# Fitting a nanobody to a charged helical face of SpoVG

The site considered here on SpoVG, a putative bacterial septation protein, mixes two kinds of chemistry. Leucine and isoleucine side chains lie among lysines and aspartates along a helix, with a strand and loops nearby. A binder must cover the hydrocarbon while leaving each charge a partner or access to water.

Target sequence: MEITDVRVRKLTNTGKMRALVSVTLDDAFVVHDIKVIEGEKGLFIAMPSRKASDGIFRDIAHPINTETRNIMQKLILDSYIKSLDEPDDVVTSSKEAEKVEVLV

Starting nanobody: EVQLVESGGGTVQPGGSLRLSCEVSGTDSGILSMGWDRQAPGKQRELVATIYFSGDKKYADSVKGRFAISRDKDKNTVYLEMNNLKPEDTAVYYCDVRYYGIGGWNLGRSWGQGTQVTVSS

Predicted starting complex, target first:
């Protein structure tokens, strides 16, 4: 299984959530709503999750082995820092801008 | 602790070439990006070039086609080949590294002490 695309939409002034991320697997399957969150000890990646009836949040998609987790984390962080090096509103509705604005 | 060792600066005439290098040590976790910023006297520091973990590269518009960034992953070393140098390229060049810490997602960034590049007739 290969990660074949990572898209990042930076968020501004939204508290601790810094970005929304989508990851495409094997050019065939996409996981939306991955989040880059600033916690007390730095940034972390949160997988898409749903609040269960008992009040506990549970991931609906996540890596299940260390190798996949590590490479996914590196690629997501790499894409996030690329987004920090770009202007926020590079993409326009009618012209040649190529900045990805929509991941969901 | 992350340590950065820069080398390769100097004085050249216009049209000349230099190669900068920066060796990164002191981290066991992950280097995400490696690159170069520069600051000329009386000007703000600007990004010159960056190479990302993915292998993608970014250059400032003023250096595209003249500068080439590359890295040696085995030695954690980034290189900047500067060709067709112009007087406006005169600046202190800083190695610029972003990384993440052990056990977490702490995004860190370090700059080197700087190396002088002077392009003068």
């Amino acid at each position: 299984m290969e990660i074949t695309d990572v898209r990042v939409r930076k968020l501004t002034n939204t508290g601790k959530m810094r970005a929304l991320v989508s990851v495409t697997l094997d050019d065939a399957f996409v996981v939306h709503d991955i989040k880059v969150i600033e916690g007390e000890k730095g940034l972390f990646i949160a997988m898409p999750s749903r609040k269960a009836s008992d009040g506990i949040f549970r991931d609906i998609a996540h890596p299940i082995n260390t190798e996949t987790r590590n490479i996914m984390q590196k690629l997501i962080l790499d894409s996030y820092i690329k987004s920090l090096d770009e202007p926020d509103d590079v993409v326009t509705s009618s012209k040649e801008a190529e900045k990805v604005e929509v991941l969901v | 602790e992350v340590q950065l060792v820069e080398s390769g600066g100097g004085t050249v005439q216009p049209g000349g070439s230099l190669r900068l290098s920066c060796e990164v040590s002191g981290t066991d976790s992950g280097i995400l990006s490696m690159g170069w910023d520069r600051q000329a006297p009386g000007k703000q520091r600007e990004l010159v070039a960056t190479i990302y973990f993915s292998g993608d590269k970014k250059y400032a518009d003023s250096v595209k086609g003249r500068f080439a960034i590359s890295r040696d992953k085995d030695k954690n070393t980034v290189y900047l080949e500067m060709n067709n140098l112009k007087p406006e390229d005169t600046a202190v060049y800083y190695c610029d590294v972003r990384y993440y810490g052990i056990g977490g997602w702490n995004l860190g960034r370090s700059w080197g002490q700087g190396t002088q590049v002077t392009v003068s007739s």

All structures and outcomes here are computed predictions, not measurements. Residues are numbered sequentially along each chain, not by an antibody scheme. Substitutions always belong to the binder, whose binding loops are CDR1, CDR2 and CDR3. Each candidate is compared with the working design, the best so far.

## 1. R98K

In CDR3, R98 rests against target I81 and forms a salt bridge with target D85. The R98K variant is predicted to underperform the starting design in binding. Its placement is uncertain, but since lysine keeps the charge, arginine's reach or broad guanidinium group probably matters.

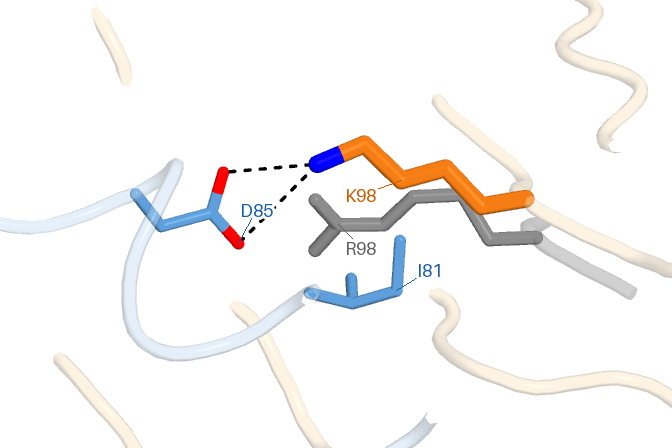
R98K near target I81 and D85, with the old side chain gray, the new one orange and target residues blue. Each close-up shows one of several predicted models, with close polar atoms joined by dashes; some don't hold up in repeat predictions, and the text doesn't count them.

## 2. F53T and K58Q

In CDR2, F53 lies against target K74, L75 and D78, while K58 touches target D85 and pairs with E86. With F53T and K58Q, the nanobody is expected to bind less readily. No reliable arrangement emerges; losing the ring, the charge or both could be responsible.

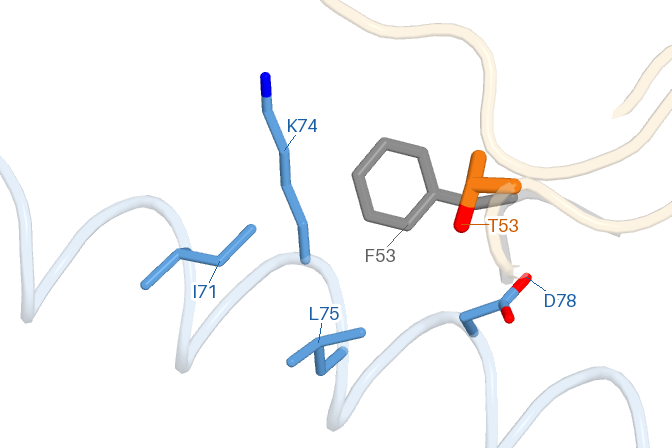
F53T, overlaid on the earlier pose, with target I71, K74, L75 and D78.

## 3. F53H

F53H changes only the ring that covers target K74, L75 and D78. When it is modeled, the complex is destabilized. The new contacts are unresolved, but a smaller, more polar ring may be a poorer match for leucine and the hydrocarbon stem of lysine.

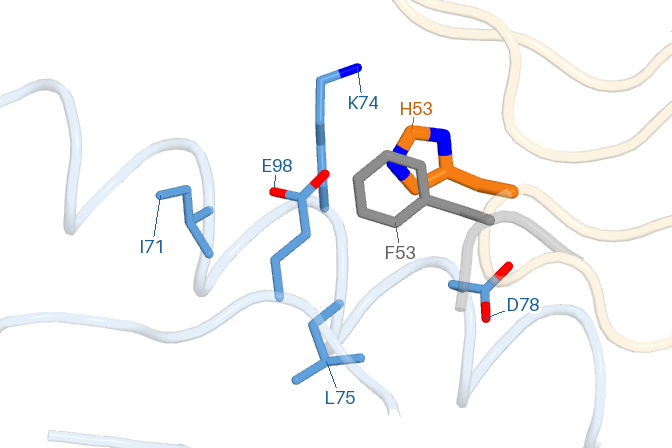
F53H with target I71, K74, L75, D78 and E98.

## 4. Y52L and N106R

Y52 in CDR2 covers target I81 and K82 and hydrogen-bonds to D85; N106 in CDR3 bonds to the target's K41 backbone. With Y52L and N106R in place, predicted binding is weaker, and the geometry is unclear. Leucine cannot supply tyrosine's hydrogen bond, though the bulky arginine may also contribute.

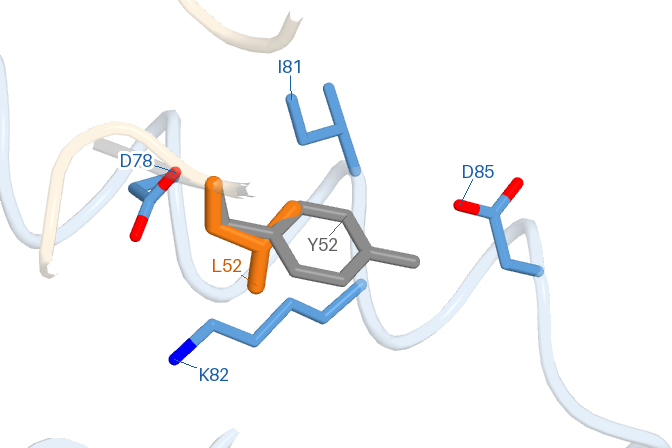
Y52L, overlaid on the earlier pose, with target D78, I81, K82 and D85.

## 5. G101D and G108R

Neither of these CDR3 glycines touches the target consistently. Once G101D and G108R are made, the binder is predicted to grip more tightly. The new residues also lack steady target contacts, so contacts do not explain the gain. Replacing flexible glycines might restrain the loop. Both substitutions enter the working design.

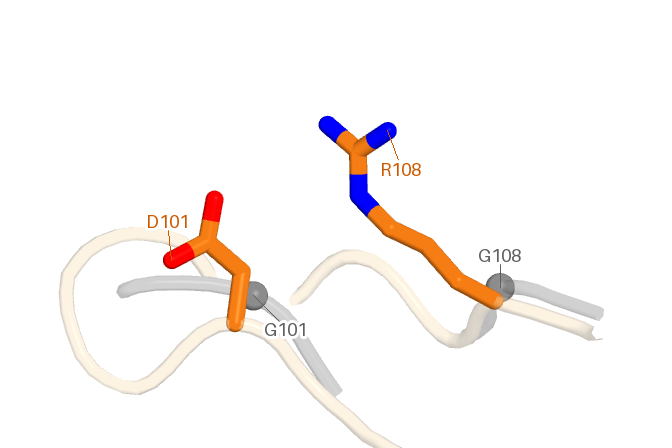
G101D and G108R, with no target residue close enough to draw.

## 6. L32Y

L32 in CDR1 nestles among target K74, L77, D78 and I81. In predicted binding, the L32Y variant is severely impaired. It cannot be placed reliably, but tyrosine is plausibly too large for this spot against the helix.

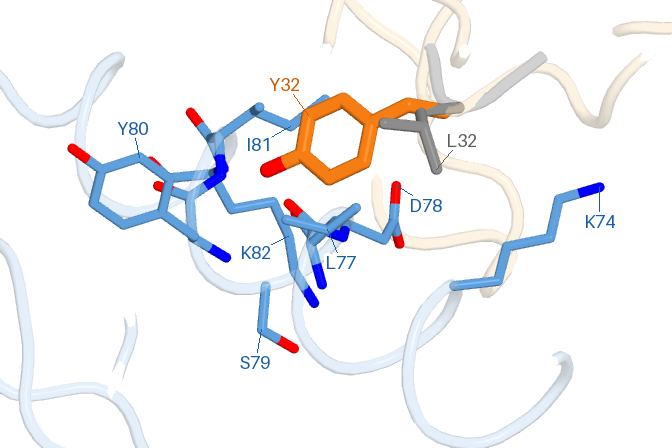
L32Y, overlaid on the earlier pose, with target residues including K74, L77, D78 and I81.

## 7. Y100F

Y100 in CDR3 leans on target K74 and L77, and Y100F removes its hydroxyl. The variant's computed binding parallels that of the working design. Phenylalanine keeps the contact with target K74, though not L77, and the hydroxyl appears dispensable. The working design stays as it is.

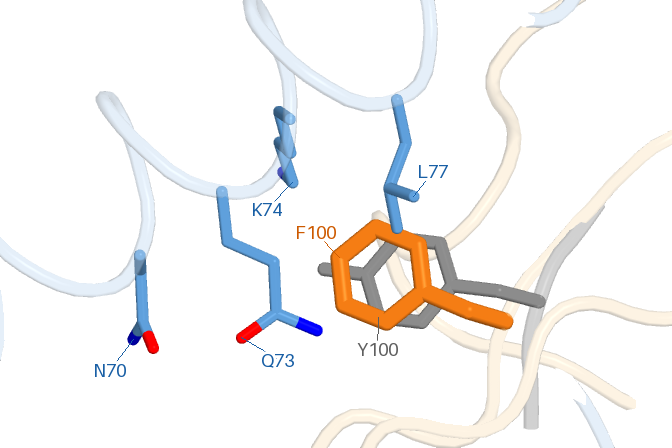
Y100F with target N70, Q73, K74 and L77.

## 8. F53L and Y100Q

Binder F53 and Y100 both touch target K74, as well as target L75 and L77, respectively. Carrying F53L and Y100Q, the nanobody is expected to bind less readily. Its position is uncertain. Removing two aromatic rings may leave the helix less well covered, but their effects cannot be separated.

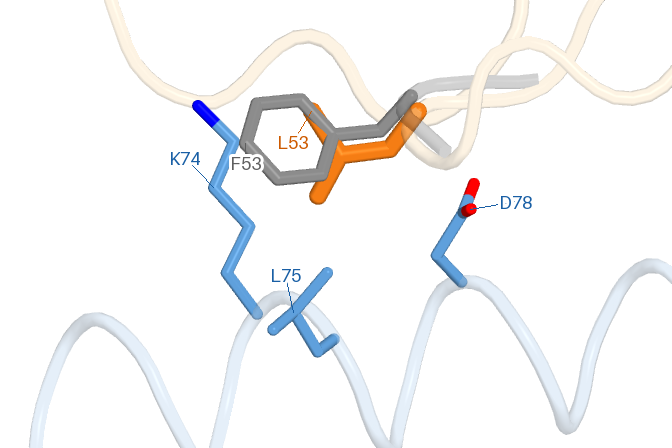
F53L, overlaid on the earlier pose, with target K74, L75 and D78.

## 9. I31L and S54R

I31 in CDR1 has no lasting target contact, whereas S54 in CDR2 hydrogen-bonds to target K82 and, through its backbone, D78. Modeling I31L with S54R destabilizes the complex. Binder L31 grazes target K74, R54 lies against target L75, and the binder's G103 backbone gains a bond to target Q73. These additions may not repay the loss of serine's hydrogen bonds.

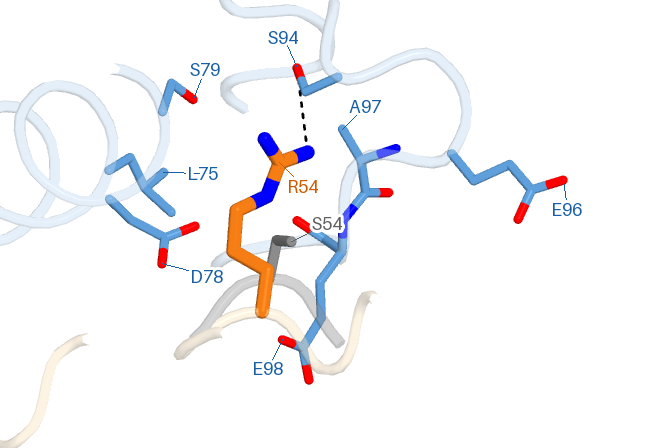
S54R with target residues including L75, D78 and S79.

## 10. L32A and R98Q

Binder L32 covers the patch around target L77 and I81, while R98 meets target I81 and pairs with D85. With L32A and R98Q in place, predicted binding is far weaker. No dependable structure results. The pair shrinks a hydrophobic side chain and removes a charge, and either could be costly.

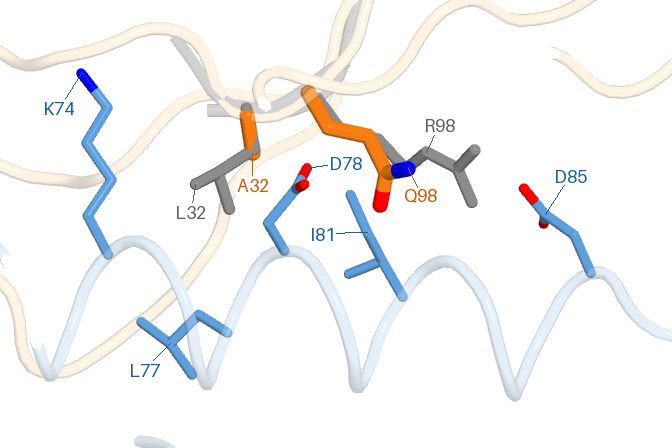
L32A and R98Q, overlaid on the earlier pose, with target K74, L77, D78, I81 and D85.

## 11. N106A

In the working design, N106 only brushes target K41 and G42. Once N106A is made, the binder is expected to grip about as tightly as before. Alanine skims the same residues and target L43, suggesting that the amide adds little. The substitution is not kept.

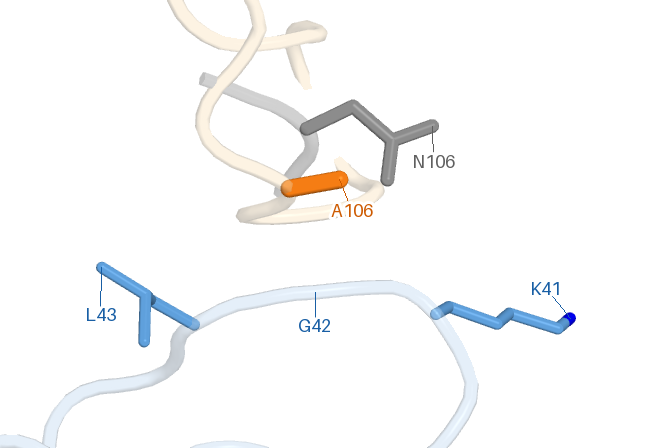
N106A with target K41, G42 and L43.

## 12. S33Q and N106S

S33 in CDR1 lightly touches target I81, as binder N106 does target K41 and G42. Predicted binding is impaired for the S33Q and N106S variant, whose contacts remain unresolved. Since position 106 tolerates alanine, crowding by glutamine at 33 is a reasonable suspicion, although untested alone.

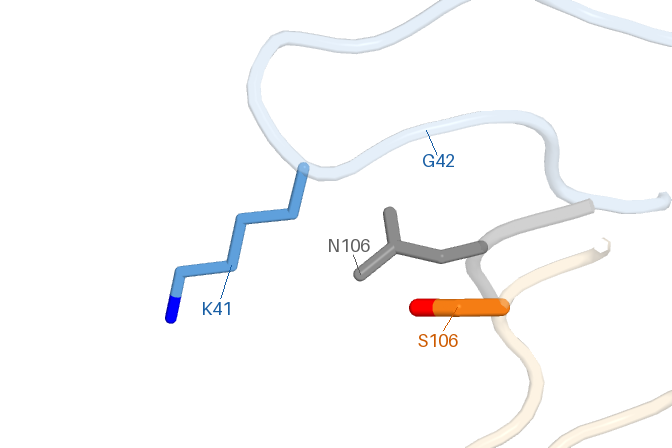
N106S, overlaid on the earlier pose, with target K41 and G42.

## 13. F53L and S54R

Binder F53 and S54 both make backbone hydrogen bonds to target D78; the ring also covers target K74 and L75, and the serine bonds to target K82. The F53L and S54R variant underperforms the working design in computed binding. Its placement is doubtful, but the altered side chains may disturb how CDR2 sits around the aspartate.

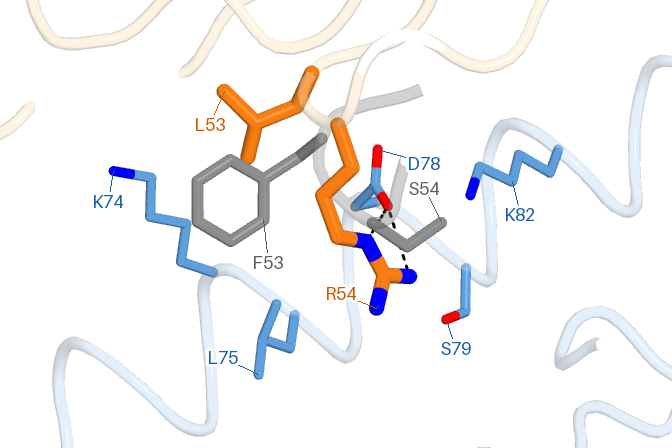
S54R and F53L with target K74, L75, D78, S79 and K82.

## 14. K58R and Y100F

Binder K58 now rests on target D85, and Y100 on target K74 and L77. With K58R and Y100F, the nanobody is predicted to bind much more readily.

R58 keeps its contact with target D85 and adds a hydrogen bond to that residue's backbone, while F100 covers target Q73, K74 and L77. Binder L47, F53 and W105 gain contacts with target D85, I71 and R69, respectively. W105 loses a backbone bond to target L43, and binder L107 leaves target I81.

Because Y100F alone makes little difference, the gain probably depends on arginine's longer reach and extra hydrogen-bond donors, perhaps in cooperation with phenylalanine. Both substitutions are carried forward.

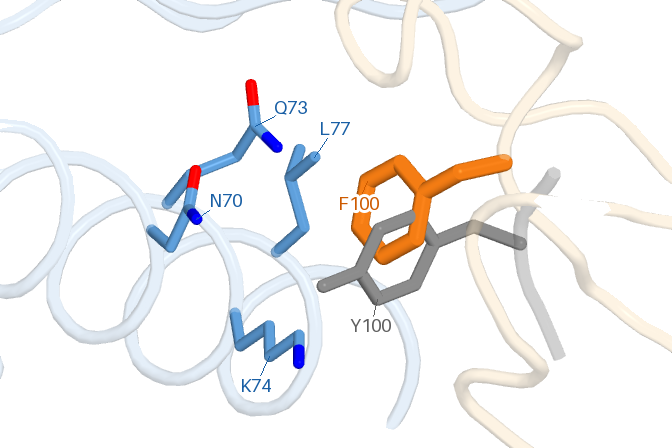
Y100F with target N70, Q73, K74 and L77.

## 15. L32R and L107W

Binder L32 sits among target K74, L77, D78 and I81. L107 in CDR3 touches target L43 and L77 and shares a backbone hydrogen bond with the former. When L32R and L107W are modeled, the complex is greatly destabilized, with no trustworthy arrangement. Burying a charge at 32 or adding bulk at 107 could each spoil the hydrophobic fit.

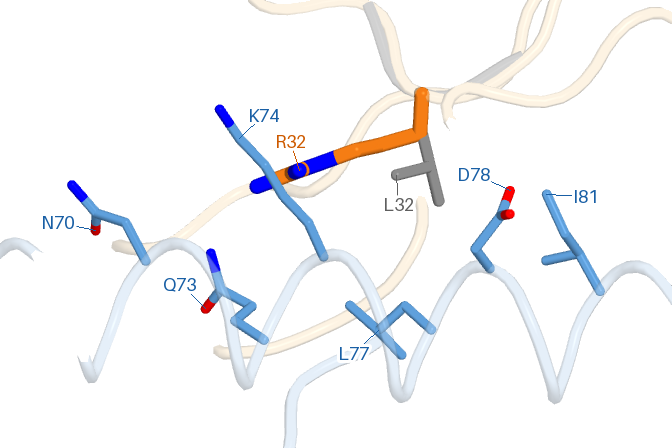
L32R, overlaid on the earlier pose, with target residues including K74, L77, D78 and I81.

## 16. W105R

W105 in CDR3 lies against target R69. Once W105R is made, the binder is expected to grip more tightly than the working design does. Arginine makes only glancing contact with target L43, F44, R69 and Q73, which does not explain the gain. A flexible, polar side chain may simply suit this position better. The substitution is kept.

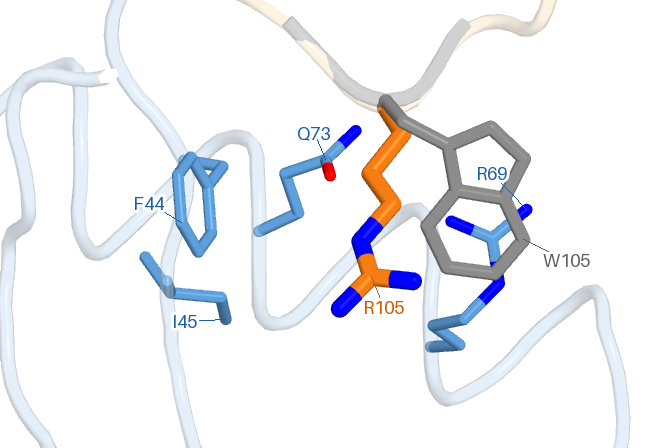
W105R with target F44, I45, R69 and Q73.

## 17. Y52F and F100M

Binder Y52 covers target I81, K82 and D85 and hydrogen-bonds to the last; F100 spans target Q73, K74 and L77. In predicted binding, the Y52F and F100M variant is impaired.

F52 touches target D78, I81 and K82 but loses D85, and M100 retains only target L77. Target D85 also loses its salt bridge with binder R98 and its contact with binder L47, while binder L32 leaves target I81. New contacts from binder R58 to the target's K82 backbone and from binder L107 to target I81 apparently do not compensate. The tyrosine hydroxyl may organize the network around target D85, though methionine's reduced coverage could also matter.

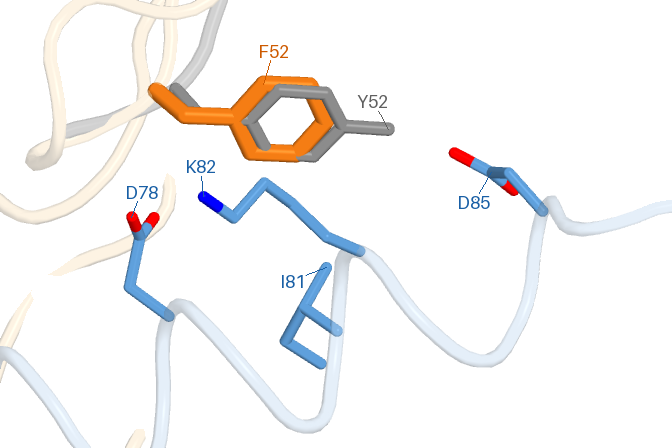
Y52F with target D78, I81, K82 and D85.

## What this target wants

The best design is candidate 16, which carries K58R, Y100F, G101D, W105R and G108R. Its interface is modeled with confidence, and its predicted binding is far better than that of the starting nanobody.

Final sequence: EVQLVESGGGTVQPGGSLRLSCEVSGTDSGILSMGWDRQAPGKQRELVATIYFSGDKRYADSVKGRFAISRDKDKNTVYLEMNNLKPEDTAVYYCDVRYFDIGGRNLRRSWGQGTQVTVSS

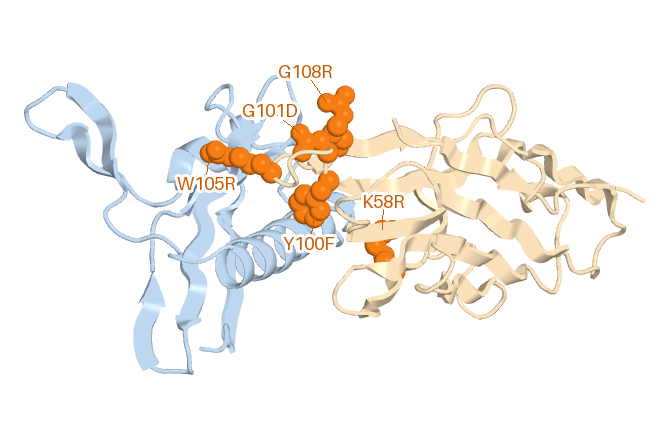
The final complex, with the target pale blue, the binder pale orange and side chains that differ from the start as orange spheres.

The predictions favor closely fitted hydrophobic groups along the target helix: leucine at binder position 32 against target L77 and I81, phenylalanine at 53 over target K74 and L75, and an aromatic ring at 100. Binder L107 extends this surface to the strand at target L43.

Around that core, they favor partners for the target's charges. Binder S54 bonds to target D78 and K82, binder D56 pairs with target K82, and binder Y52, R58 and R98 converge on target D85. In CDR3, they favor D101 and R108 together over the glycines and arginine over tryptophan at 105, while 106 tolerates alanine.

They argue against tyrosine at 32, histidine at 53 and even the conservative lysine at 98. With less certainty, because the substitutions come in pairs, they also discourage shrinking or charging position 32, enlarging 33, 54 or 107, and removing the hydroxyl at 52.